The target was a HicB-like antitoxin domain-containing protein.

Target sequence: MSLKFTIIYHKESKWYVAFCPDLGVTSQGETLEKAQDNIKEAIELYLEDAPKEEVARFTDTPFVETIEINKV

Starting nanobody, numbered sequentially: DVQLVESGGGLVQPGGSLRLSCAYSGSLSSSYIIDWYRQAPGKERELVAGITIYLDIGADSTNYADSVKGRFTISRDSAKNTVYLQMNSLKPEDTAVYYCNAMQYIGVELYEYWGQGTQVTVSS

Computed backbone of the complex, before any changes:
């Protein structure tokens, strides 16, 4: 069974910072691709010690959206 | 409310070594990033090395700019809340002000904190 996590990315200076809000795990990389690889490794490391019942709920993909609000 | 203080800068000959320290304090989450940046005169600030700290796992992940791989090593002393940058085989182009930077997420927002910098000069 595959587990599914939400990742949020920010670009700081010329680097990418990645955050998994489901697990509270952060990583970074010099390119977006490297940040993607690094957050995956961090999640995998987190899961090695996590209780199985704690992670069992991450089987569904949430819908995620960014909304722009213009304040007048 | 995070504060960062750099130390360990100085003048060194080409081929020499220095160790920079970044002591940090304040409210940090269970997962955060400490980076070293540098800025030479007339140049943009660039990332040199970073360490991602996972307190819940007891493990750290490191990354380096290509220009310093194999020469610089970033490490941490968790007992002292201090990150080190060991700089070996120093070159004149490593001359810069080195800044410590911390990043963490509070909610889904990224927060960033900067130290005041420490000068490293590589010259004969």
């Amino acid at each position: 069974m595959s587990l599914k996590f939400t990742i949020i990315y920010h670009k700081e200076s010329k680097w990418y910072v990645a955050f998994c809000p489901d697990l509270g795990v952060t990583s970074q990389g010099e390119t977006l691709e490297k940040a993607q690889d690094n957050i995956k490794e961090a999640i995998e490391l987190y899961l090695e010690d996590a209780p199985k019942e704690e992670v069992a709920r991450f089987t569904d993909t949430p819908f995620v959206e960014t909304i722009e609000i213009n304040k007048v | 409310d995070v504060q960062l203080v750099e130390s360990g800068g100085g003048l060194v000959q080409p081929g020499g070594s220095l160790r920079l320290s970044c002591a940090y304090s304040g409210s940090l989450s269970s997962s955060y990033i400490i980076d070293w940046y540098r800025q030479a005169p007339g140049k943009e600030r660039e990332l040199v090395a970073g360490i991602t700290i996972y307190l819940d796992i007891g493990a750290d992940s490191t990354n380096y700019a290509d220009s310093v791989k194999g020469r610089f090593t970033i490490s941490r002393d968790s007992a002292k809340n201090t990150v080190y940058l060991q700089m070996n085989s120093l070159k004149p182009e490593d001359t810069a002000v080195y800044y410590c930077n911390a990043m963490q997420y509070i909610g889904v927002e990224l927060y960033e904190y900067w130290g005041q910098g420490t000068q490293v000069t590589v010259s004969s």

All structures and binding outcomes were computed rather than measured, with each effect judged from the interface of a predicted complex.

The first mutant, D35M+Y54P, altered CDR1 and CDR2 of the starting binder, which had no reliable pose from which to read contacts. It was predicted to underperform this baseline in binding the target. It too lacked a dependable pose, leaving the loss unexplained.

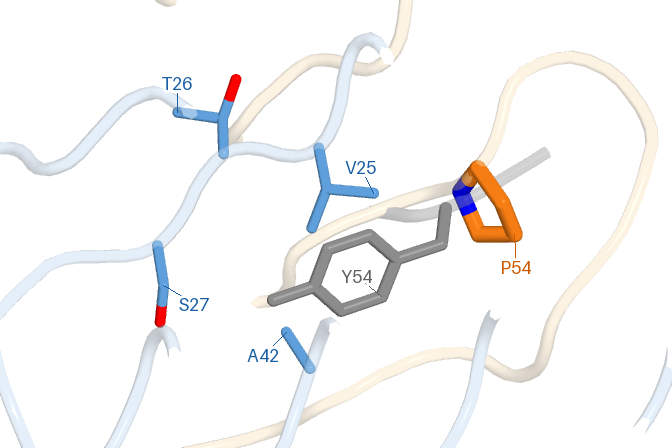
Y54P near target V25, T26 and S27, with the old side chain gray, the new one orange and target residues blue. In every panel, a dashed line is a polar contact in that particular model; the text counts only contacts that most of the models share.

G50Q+T52Q put glutamines in place of two small CDR2 residues whose contacts were likewise unknown. Its predicted effect was to reduce binding. The complex remained uncertain and offered no structural reason.

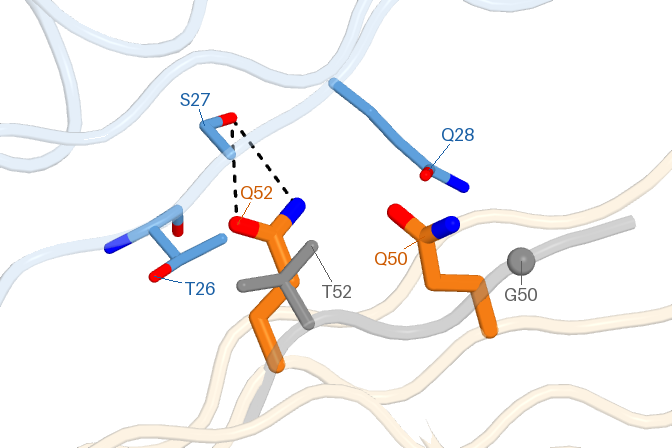
G50Q+T52Q beside target T26, S27 and Q28.

G50P+V108M exchanged a flexible CDR2 glycine for proline and lengthened a hydrophobic CDR3 side chain. In this binder, the pair weakened modelled binding. Again, no settled pose emerged.

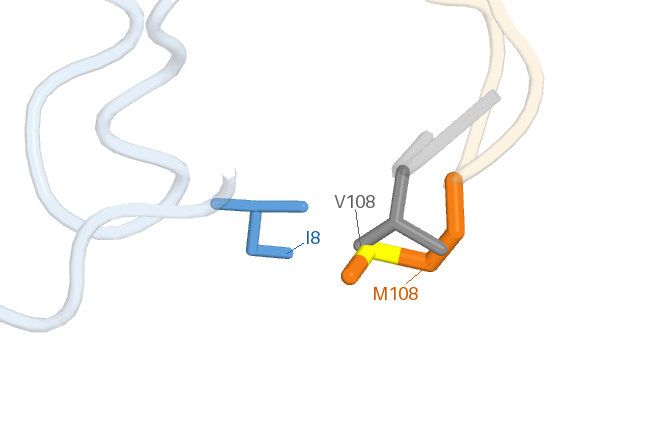
V108M beside target I8.

D35W+L110F introduced aromatic rings into CDR1 and CDR3. The binder carrying them was expected to bind less well than the baseline, and its placement was too uncertain to show why.

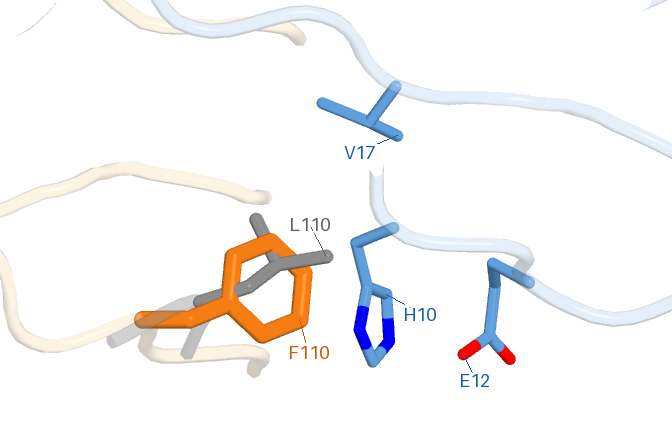
L110F near target H10, E12 and V17.

I57R exchanged a CDR2 isoleucine of unknown contacts for a long, positively charged side chain. The computed effect was to improve binding, and this mutant became the baseline. In the now defined pose, binder R57 lay against target Y46, D49 and A50, hydrogen-bonded to Y46 and the D49 backbone, and formed a salt bridge with E54. Arginine's reach and charge probably helped anchor the loop.

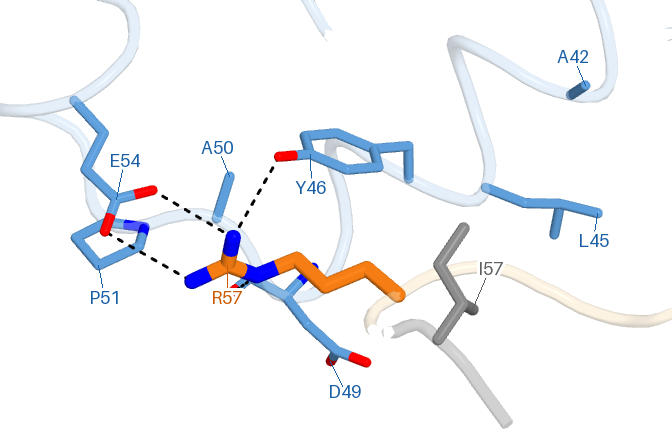
I57R among target Y46, D49, A50 and E54.

S30A+R57N replaced that arginine along with a CDR1 serine that only grazed target G24. Together, the replacements lowered predicted binding. The pose became uncertain, perhaps because the shorter, neutral asparagine could not keep the salt bridge, although S30A may have contributed.

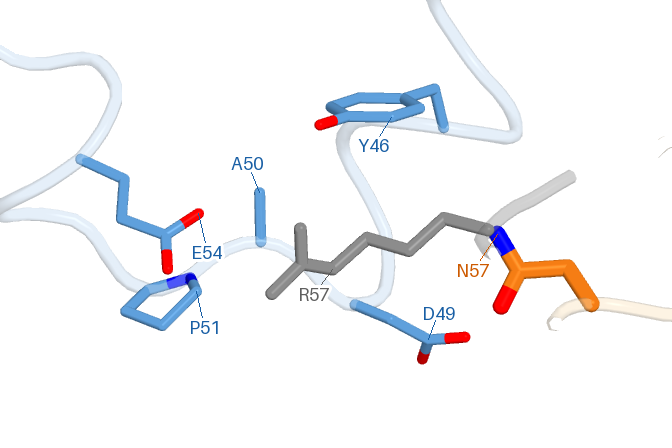
R57N laid onto the earlier pose, near target Y46, D49 and E54.

S31R+I33K+R57A+Y105N altered all three loops. Besides the arginine's contacts, binder S31 had hydrogen-bonded to target G24 and T26, binder I33 had rested on target T26 and Q28, and binder Y105 had covered target H10, V17, F19 and T26. The mutant was predicted to fall far below the baseline. It had no reliable pose, plausibly because polar and hydrophobic anchors were disturbed together.

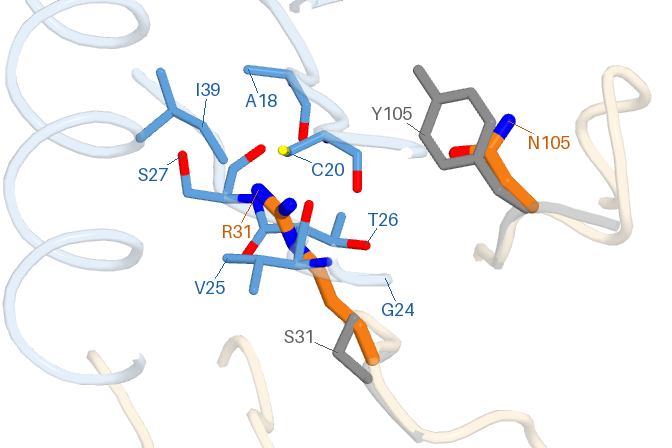
S31R+Y105N laid onto the earlier pose, near target G24, V25, T26 and S27.

D35F+Y54S replaced an aspartate hydrogen-bonded to target Q28 and a tyrosine that touched target V25 and bonded to the T26 backbone. The modelled result was weaker binding. The pose was no longer defined, suggesting that one or both residues had helped hold the binder against this target strand.

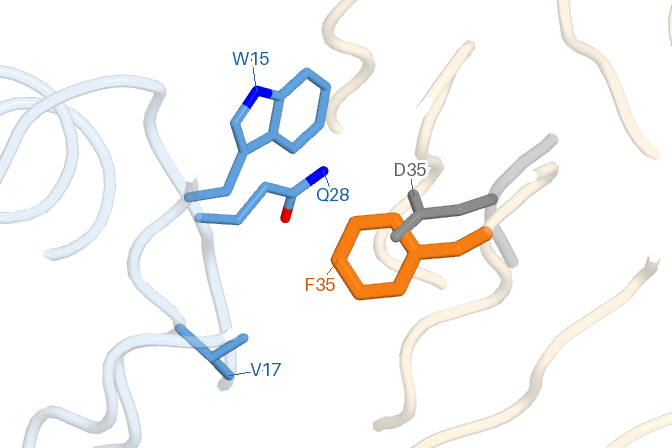
D35F near target W15, V17 and Q28.

R57V changed only the arginine that reached target Y46, D49, A50 and E54. In this binder, it reduced predicted binding. No dependable pose remained, so this baseline apparently relied on contacts that a short, uncharged valine could not supply.

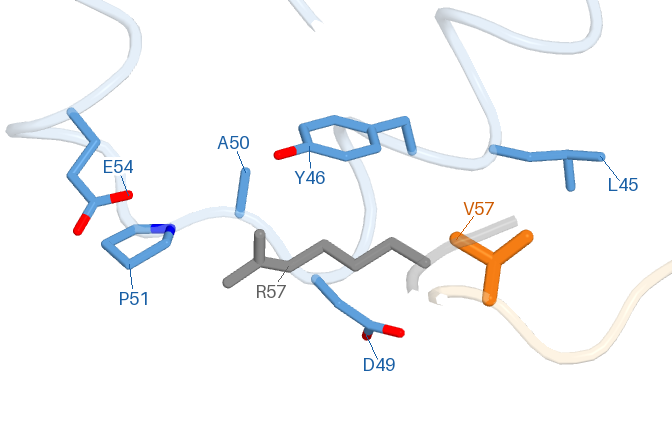
R57V near target Y46, D49, A50 and E54.

T52G+Y54T+Y105R+G107Y replaced the tyrosines lying on target V25 and around target H10, together with a threonine that brushed target T26 to Q28 and a glycine that brushed target F19. The mutant roughly matched the baseline in predicted binding and was not carried forward. In a shifted pose, binder T54 hydrogen-bonded to target S27, binder R105 formed a salt bridge with target E12, and binder Y107 lay on target I8 and F19. These gains may have offset losses such as the bonds from binder S31 to target G24 and T26.

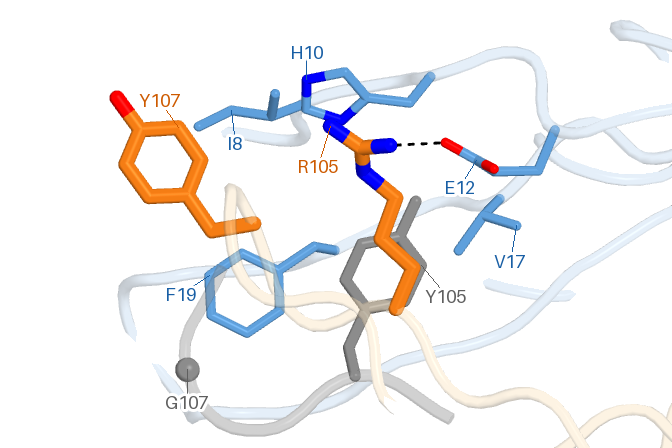
Y105R+G107Y near target I8, H10, E12 and F19, with the old binder laid onto the new pose.

Y54N+D56K changed the tyrosine at target V25 and T26 and a CDR2 aspartate with no steady partner. Its predicted effect was stronger binding, and both replacements joined the baseline. Binder N54 preserved the tyrosine's packing and backbone hydrogen bond, suggesting that the ring was dispensable, while binder K56 only skimmed target Y46 and E54. A positive charge may have suited that acidic neighbour better, but neither replacement was tested alone.

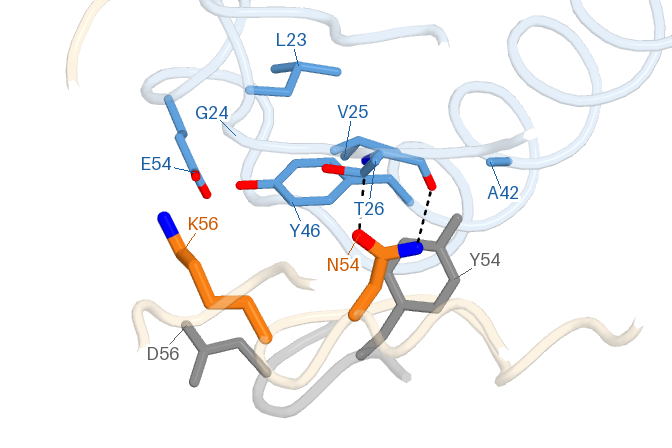
Y54N+D56K near target V25, T26, Y46 and E54.

T52V+R57L replaced a threonine now resting on target T26 and S27 and the arginine engaging target Y46, A50 and E54. The pair boosted computed binding and was carried forward. Binder V52 extended its packing to target Q28, binder L57 settled against target V25, A42, L45 and Y46, and binder K56 gained a hydrogen bond to the target L23 backbone. In this remodelled loop, hydrophobic packing against the helix plausibly made up for the lost salt bridge.

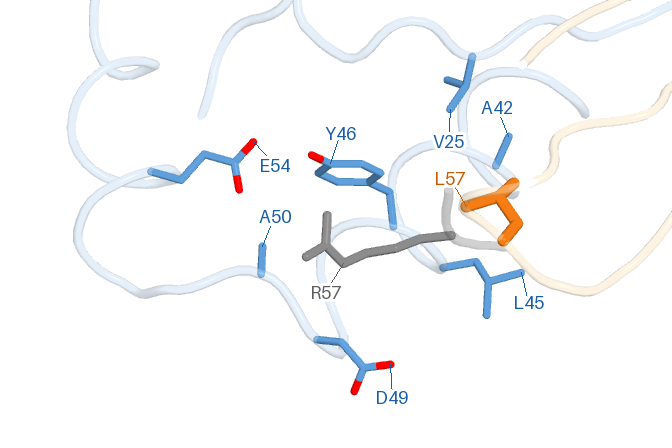
R57L among target V25, A42, L45, Y46 and E54.

D35Y+N54S replaced the aspartate that bonded to target Q28 near the similarly charged E12, and the asparagine at target V25 and T26. This mutant was predicted to bind far more weakly than the baseline. Binder Y35 kept a bond to target Q28 and met W15, but binder S54 made no lasting contact, and binder N63 lost its bonds to target Q28. A looser hold on the strand probably outweighed any relief of charge repulsion.

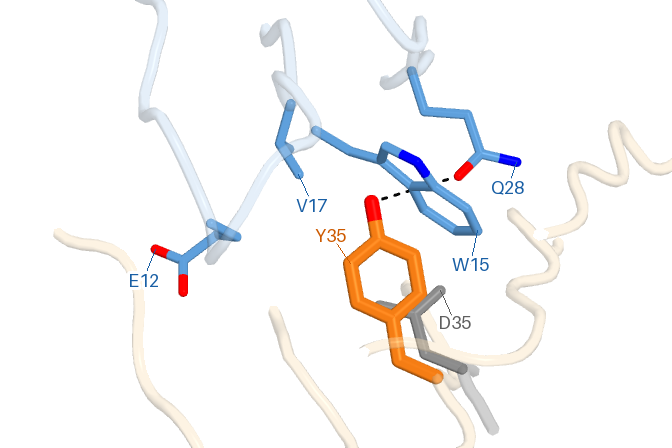
D35Y near target E12, W15 and Q28.

M103H replaced a CDR3 methionine lying against target E12 and V17. Its effect in the model was to reduce binding. Histidine hydrogen-bonded to target E12 but no longer reached V17, and binder N63 again lost its bonds to target Q28. The new polar contact apparently did not repay those losses.

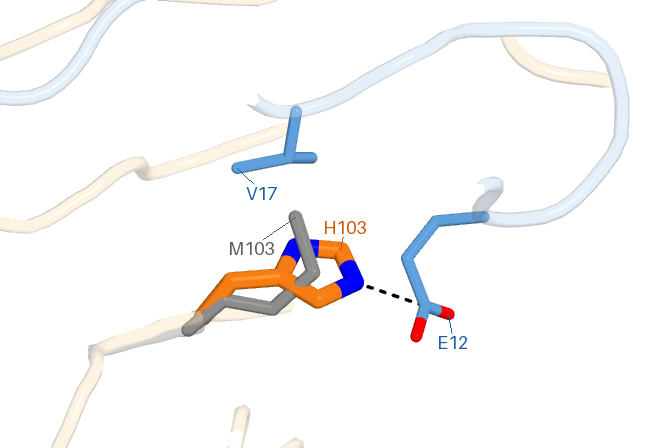
M103H beside target E12 and V17.

L57I+M103K+Y111E+E112L changed the same methionine, the leucine on target V25 and the helix, and two CDR3 residues without stable contacts. The combination raised predicted binding and became the baseline. Binder I57 kept the helix contacts but not target V25, while binder K103 and L112 both lay against target E12. Adding a lysine and removing a glutamate near that acidic residue may have helped, although no replacement was isolated.

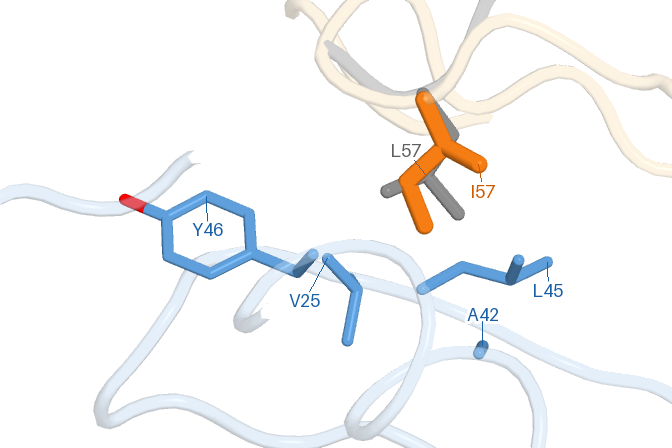
L57I against target V25, A42, L45 and Y46.

S31T+N54T replaced two residues that hydrogen-bonded to the target T26 backbone, the serine also bonding to its side chain. The binder carrying them was predicted to underperform the baseline by a wide margin. Binder T31 pressed against target G24, V25 and T26 without those bonds, and binder T54 had no steady partner. Branched threonines probably could not reproduce the hydrogen-bond geometry of this pose.

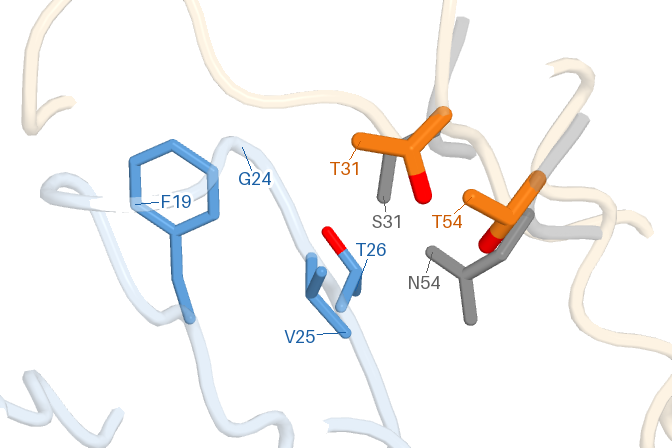
S31T+N54T near target G24, V25 and T26.

The best design carried T52V+Y54N+D56K+M103K+Y111E+E112L and had this sequence: DVQLVESGGGLVQPGGSLRLSCAYSGSLSSSYIIDWYRQAPGKERELVAGIVINLKIGADSTNYADSVKGRFTISRDSAKNTVYLQMNSLKPEDTAVYYCNAKQYIGVELELYWGQGTQVTVSS

Its interface was modelled with confidence, and its predicted binding was far better than at the start. Binder position 57 had returned to isoleucine, suggesting that the value of a side chain there depended on the rest of the design.

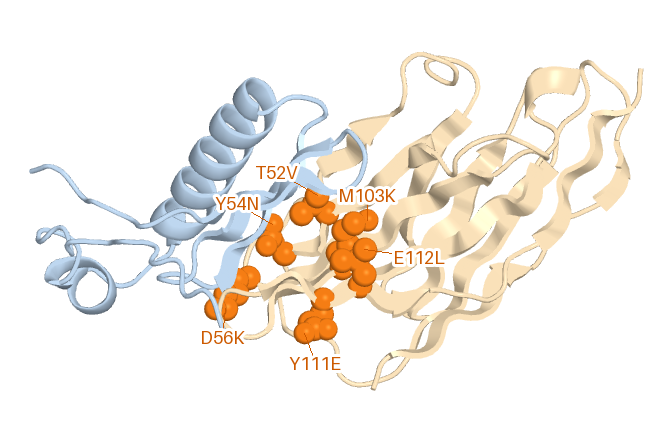
The final complex, with the target pale blue, the binder pale orange and side chains differing from the start as orange spheres.

Overall, the predictions favored a binder that hydrogen-bonded along the target strand from G24 to G29. Binder S31 and N54 supplied compact polar groups for target T26, and binder D35 and N63 did so for target Q28, with the aliphatic I33 and V52 of the binder packed alongside. Hydrophobic contacts completed the site: isoleucine or leucine at binder position 57 met target A42, L45 and Y46, while binder Y105, V108 and L110 covered target I8, H10, V17 and F19. The favored combinations also placed binder K56 by the target L23 backbone, and binder K103 and L112 by target E12.

The predictions argued against histidine at binder position 103 and, in the background tested, valine at 57. On the weaker evidence of combined replacements, they also disfavored bulky residues at 35, arginine or threonine at 31, and side chains at 54 that gave up the bond to the target backbone.